Side-chain replacements in a minibinder against a cyprinid poly [ADP-ribose] polymerase

A lysine projects from a helix of the target, a poly [ADP-ribose] polymerase from Cyprinidae, with a glutamine one turn before it and another lysine one turn after. A minibinder of 65 residues lays its two helices against this polar surface and the neighbouring loops. All structures and binding effects described here are model predictions, and experiments might show otherwise.

Target sequence: MSQGDSLQVIDLDQSSTEYQTLKADFKKTVTKTVLKIQRIQNMNLRRLYEGRKKELESKNGSVGAAEKILYHGTSEGSCSSIMQSNFNRNFAGQNATCYGHGTYFAVNASYSAQNKYAVPAADGTQLMFVARVLTGYHTQGQADMKTPPVRVAPDLYDSVVDNLQNPSMFVVFHDCKAYPDYLITFK

Starting binder: SEEKRRRFDEIMKELKPIQKKMSETAAKLRANPGDEENLKKLLKLDAADDKKEAALKALGIPDYR

Backbone model:
Amino acid sequence: MSQGDSLQVIDLDQSSTEYQTLKADFKKTVTKTVLKIQRIQNMNLRRLYEGRKKELESKNGSVGAAEKILYHGTSEGSCSSIMQSNFNRNFAGQNATCYGHGTYFAVNASYSAQNKYAVPAADGTQLMFVARVLTGYHTQGQADMKTPPVRVAPDLYDSVVDNLQNPSMFVVFHDCKAYPDYLITFK
Amino acid sequence: SEEKRRRFDEIMKELKPIQKKMSETAAKLRANPGDEENLKKLLKLDAADDKKEAALKALGIPDYR
């Protein structure tokens, strides 16, 4: 059975609670027209993500997985690959701030909606993922980081941030620490 | 033109409270997804938001954000 059988992309009904809550959250910081919201159902990626989540919950005590709903702007060219193979294989072109050599996820949609992250297609449409991200224990990011620093040997921090006091950006360095829940098409 | 920019700013000022109420209503729905009253409220706010965005596009300003 091919991996294509595990991926389904489901258009959400505009009158549904699921659609409306996602749209409202997105529009808190972005004043653009939402054209479509799709739920990404990738069984293989979801199993890997849930396994990692369980590992963090076991390892981290009360901090647990610290799962967050975050945003990731993307291009038409990268979108299909992310849905099929996860964010880790599509790091190219996302380098606005240097808090390390990982995958960047924003707290606010407005940051991810910038044209350099959500690169407009020829017709002006833009794409953004709503991702669940296992942030766990986080620390301050630095430009030269290729992995998070050691927290308590042999354990590393799980993610890094732009600002410890008030994080607006989380960076993860492992492909199983994020899952692309939804794709928002906007203009 | 200056008239179009005044209309733009006026519509943007009206949008902010609508979008704030949408966010607040969405939070209530996440806590209680079966809340039909808040879903109806959010759908109504969404329709109002769509009307304001259509008015912005009608002004012909290419990048209104």

Each variant is made from, and compared with, the best design so far, called the reference. Residues belong to the binder unless assigned to the target.

The first variant combines Leu29→Ala, Leu39→Tyr and Leu43→Glu. Leu29, in the first helix, rests on target Thr17 and Thr21. The other leucines, in the second helix, meet target Gln20, and Leu43 also reaches target Ser15. The calculation strongly disfavors the combination and yields no reliable pose. Loss of aliphatic packing is a plausible cause, though no single replacement can be blamed.

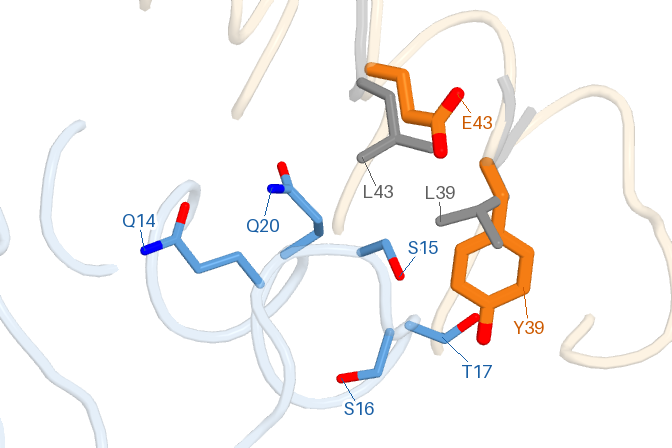
Leu39→Tyr and Leu43→Glu on the earlier pose, with old side chains gray, new ones orange, and target Gln14 to Thr17 and Gln20 blue. Each close-up shows one of several predicted models, with close polar atoms joined by dashes; the text goes by what most predictions agree on, which may be fewer bonds.

Leu42→Ile alters a second-helix residue that lies against target Gln20. This variant ranks lower, and its placement is uncertain. Branching next to the backbone may suit the helix or the local packing less well.

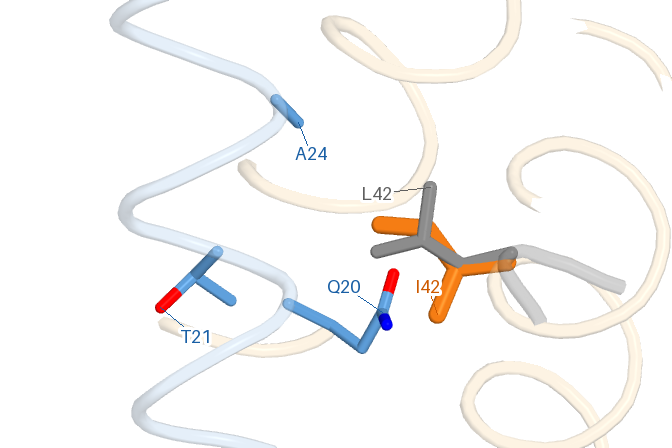
Leu42→Ile beside target Gln20, Thr21 and Ala24.

Leu42→Tyr is next joined by Leu15→Phe and Tyr64→Asn. While Leu42 meets target Gln20, Leu15 grazes target Thr31, and Tyr64, in the terminal loop, leans on that threonine. The variant scores far below the reference. With no dependable pose, crowding by the new aromatic rings and loss of the loop contact remain conjectures.

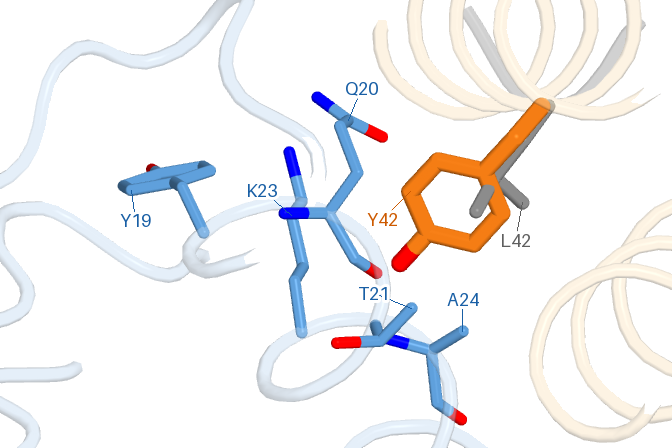
Leu42→Tyr on the earlier pose, near target Gln20, Thr21, Lys23 and Ala24.

Asp46→Ser replaces a second-helix carboxylate that lies against target Gln20 and Lys23, hydrogen-bonding to the former and forming a salt bridge with the latter. The replacement is favored by the calculation and enters the reference. Serine hydrogen-bonds to both residues, while Tyr64 gains a hydrogen bond to the backbone of target Thr31. A small hydroxyl may satisfy these polar partners without the cost of partly burying a charge.

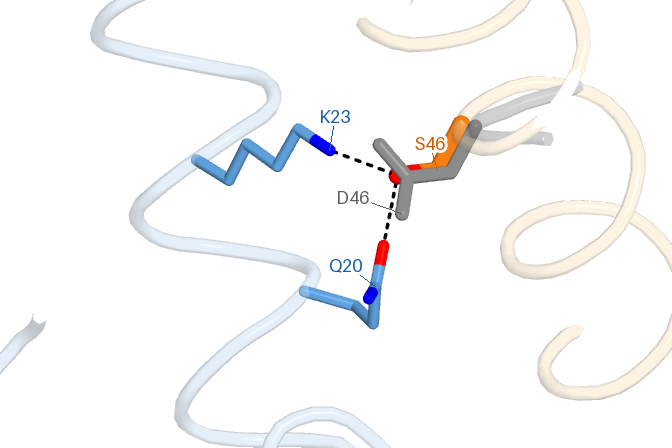
Asp46→Ser with target Gln20 and Lys23.

Leu29→His changes the side chain spanning target Thr17 and Thr21. The result ranks lower. Histidine keeps only the contact with target Thr17, suggesting that a polar ring covers the threonine methyl groups less well than leucine does.

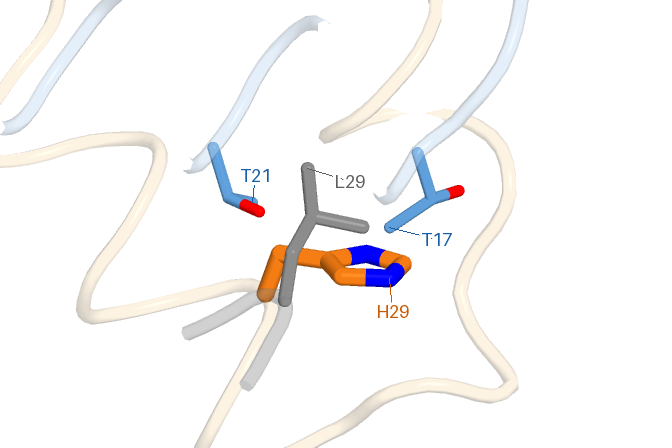
Leu29→His with target Thr17 and Thr21.

In the loop between the helices, Pro33→Val replaces a residue that only brushes target Thr17. The calculation disfavors it. Valine is just as peripheral, but the distant Tyr64 loses its hold on target Thr31. Local contacts do not explain the result, although proline may help to shape the turn.

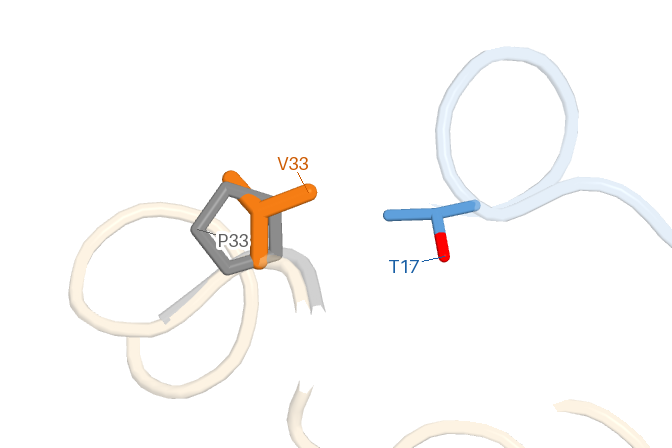
Pro33→Val near target Thr17.

Leu39→Ala, Ser46→Gly and Arg65→Lys are made together. In the reference, Leu39 skims target Ser15 to Thr17 and Gln20, Ser46 bonds to target Gln20 and Lys23, and the terminal Arg65 grazes target Val30. This variant ranks far lower. Gly46 offers only a backbone hydrogen bond to target Lys23, Ala39 scarcely reaches target Thr17, and Lys65 bonds to the backbone of target Thr31. The missing hydroxyl and glycine's low helix propensity may contribute, but neither is tested alone.

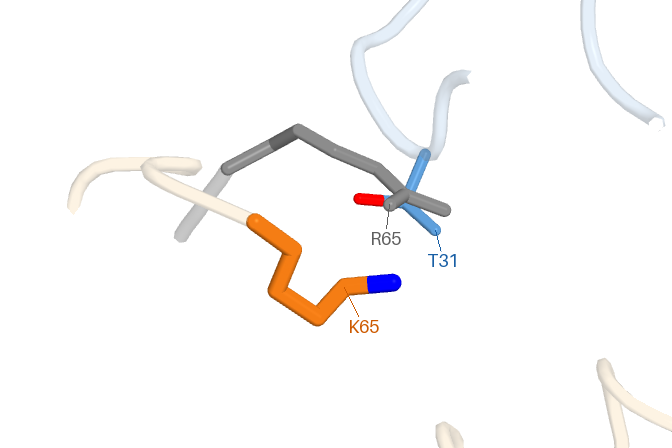
Arg65→Lys beside target Thr31, with the old binder laid onto the new pose.

Another variant carries Pro17→Lys, Ser46→Asp and Asp63→Tyr. Pro17 has no lasting target contact, Ser46 bonds to target Gln20 and Lys23, and Asp63 lightly touches target Lys32. The set scores below the reference. Asp46 recovers its original contacts, and Tyr63 lies on target Thr31 and bonds to its backbone. The result agrees with the earlier preference for serine, though the other replacements may also matter.

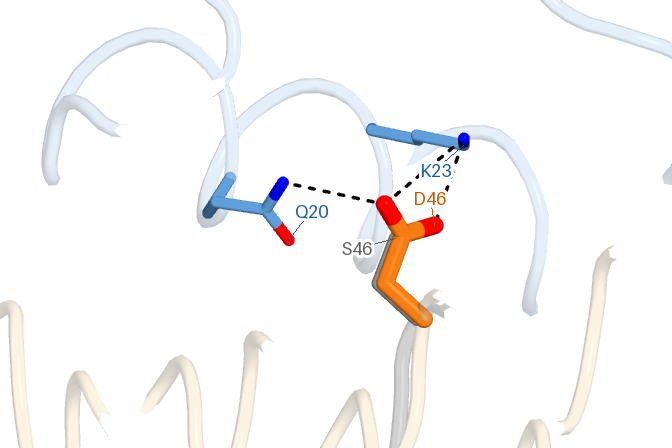
Ser46→Asp with target Gln20 and Lys23.

Ser46→Gln puts a longer, neutral side chain in place of the hydroxyl bonded to target Gln20 and Lys23. It is strongly disfavored, and no credible complex emerges. The space probably cannot accommodate glutamine, despite its ability to form hydrogen bonds.

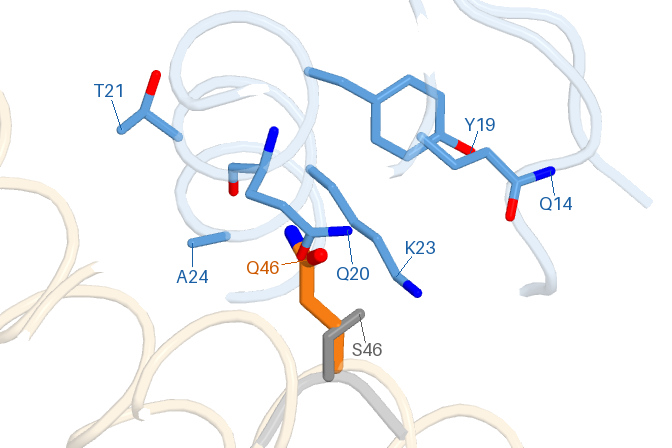
Ser46→Gln on the earlier pose, among target Tyr19, Gln20, Lys23 and Ala24.

In the first helix, Gln19→Leu replaces a residue in marginal contact with target Lys27, Val30 and Thr31. The variant ranks higher and becomes the reference. Leu19 settles against target Lys27, while Met22 and Asp49 gain contacts with target Lys23. The methylene groups of lysine form a nonpolar surface, which leucine probably covers better than an amide does.

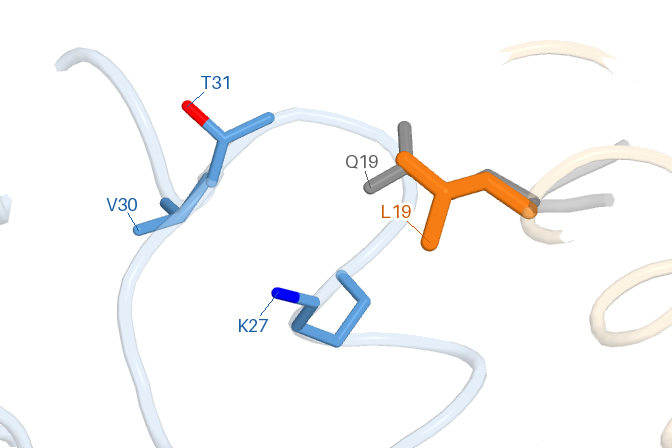
Gln19→Leu with target Lys27, Val30 and Thr31.

Ser46→Thr adds a methyl group to the residue linking target Gln20 and Lys23. It scores below the reference. Threonine keeps the hydrogen bond to target Gln20 but merely rests against target Lys23, and Leu19 loses its packing against target Lys27. Even this little extra bulk appears to shift the binder.

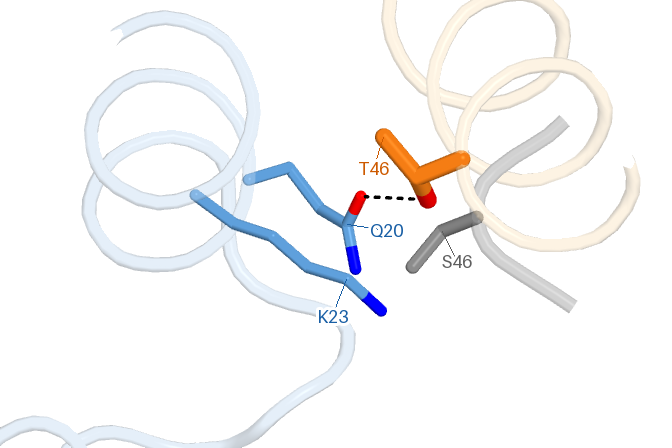
Ser46→Thr with target Gln20 and Lys23.

Met12→Ser, Asp49→Tyr and Glu53→Asp alter both helices. Met12 lies on target Thr31, and Asp49 forms salt bridges with target Lys23 and Lys27. Glu53 pairs with target Lys27 and contacts target Thr31 and Lys32. The calculation favors the combination, and all three replacements are carried forward. Tyr49 lies against target Lys27, Ser12 and Asp53 largely withdraw from the interface, and Lys57 bonds to the backbone of target Thr31, although it also approaches the like charge of target Lys27. Aromatic packing along the lysine may outweigh the lost salt bridges, but its contribution is not isolated.

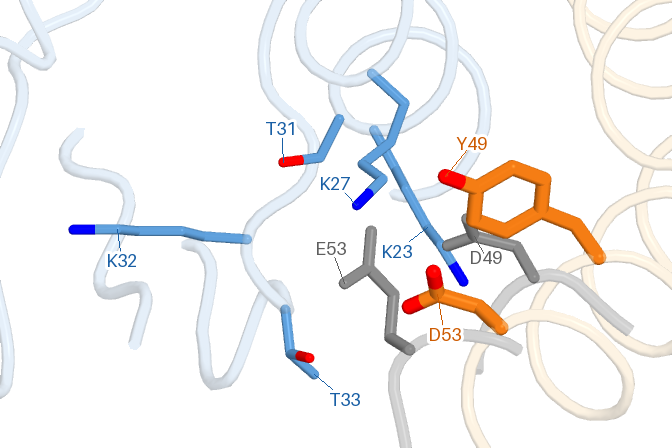
Glu53→Asp and Asp49→Tyr with target Lys23, Lys27 and Thr31 to Thr33.

Arg6→Lys, Leu39→Arg and Asp53→Leu follow. Arg6 makes no stable target contact, Leu39 now rests on target Thr17, and Asp53 brushes target Thr31 and Thr33. The variant ranks far lower and cannot be placed reliably. A long, charged side chain at a leucine packing site is one possible cause.

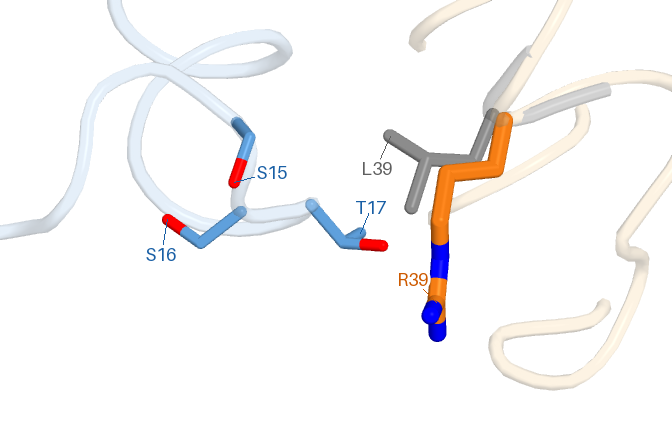
Leu39→Arg on the earlier pose, near target Ser15, Ser16 and Thr17.

Asp50→Tyr replaces the second-helix carboxylate paired with target Lys23. The calculation strongly disfavors it and settles on no clear pose. Asp50 is by now that lysine's remaining acidic partner in the binder, so the lost charge may be responsible, as may the bulk of the ring.

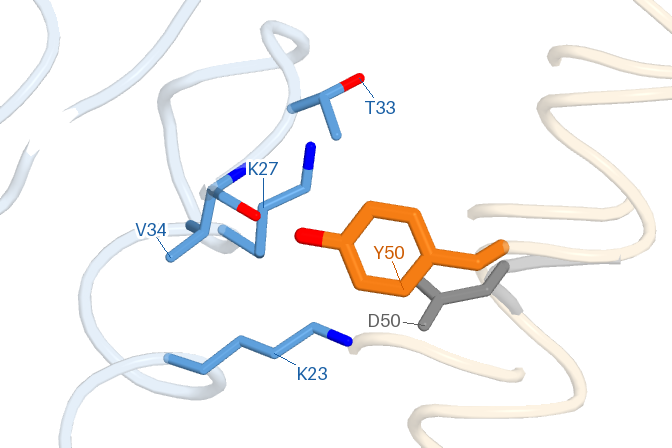
Asp50→Tyr on the earlier pose, with target Lys23, Lys27, Thr33 and Val34.

Arg30→His, Leu42→Lys and Lys57→Glu change, respectively, the salt-bridge partner of target Asp25, a leucine covering target Gln20 and Thr21, and a lysine bonded to the backbone of target Thr31. The variant scores far below the reference, with no trustworthy pose. Any relief of repulsion between Lys57 and target Lys27 may be outweighed by losing the salt bridge or burying a charge at position 42.

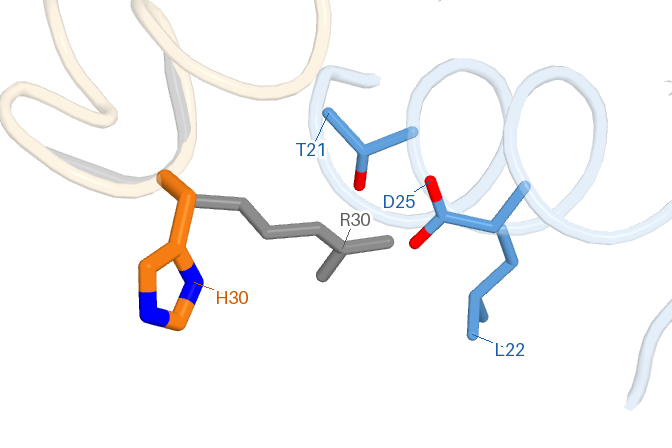
Arg30→His on the earlier pose, with target Thr21, Leu22 and Asp25.

The best design therefore carries Met12→Ser, Gln19→Leu, Asp46→Ser, Asp49→Tyr and Glu53→Asp. It ranks far higher than the starting binder, and its interface is predicted with confidence.

Final binder: SEEKRRRFDEISKELKPILKKMSETAAKLRANPGDEENLKKLLKLSAAYDKKDAALKALGIPDYR

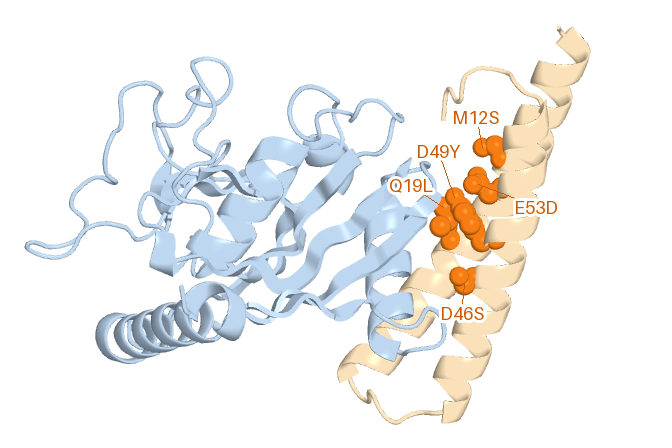
The final complex, with the target pale blue, the binder pale orange, and side chains that differ from the start as orange spheres.

Against this target, the predictions favor a small hydroxyl at position 46, where serine bonds to target Gln20 and Lys23, together with an aspartate at 50 to pair with that lysine. Target Lys27 appears better served by nonpolar cover, from leucine at 19 and, less certainly, tyrosine at 49. Leucines at 29, 39, 42 and 43 carry the packing around target Thr17, Gln20 and Thr21, although only 29 and 42 are varied alone. Met22 and Ala26, which are never replaced, extend this surface, while Arg30 pairs with target Asp25, and Lys57 and the terminal loop engage target Thr31. The predictions argue against aspartate, threonine or glutamine at 46, tyrosine at 50, valine in place of Pro33, and polar, charged or differently shaped side chains in the leucine patch.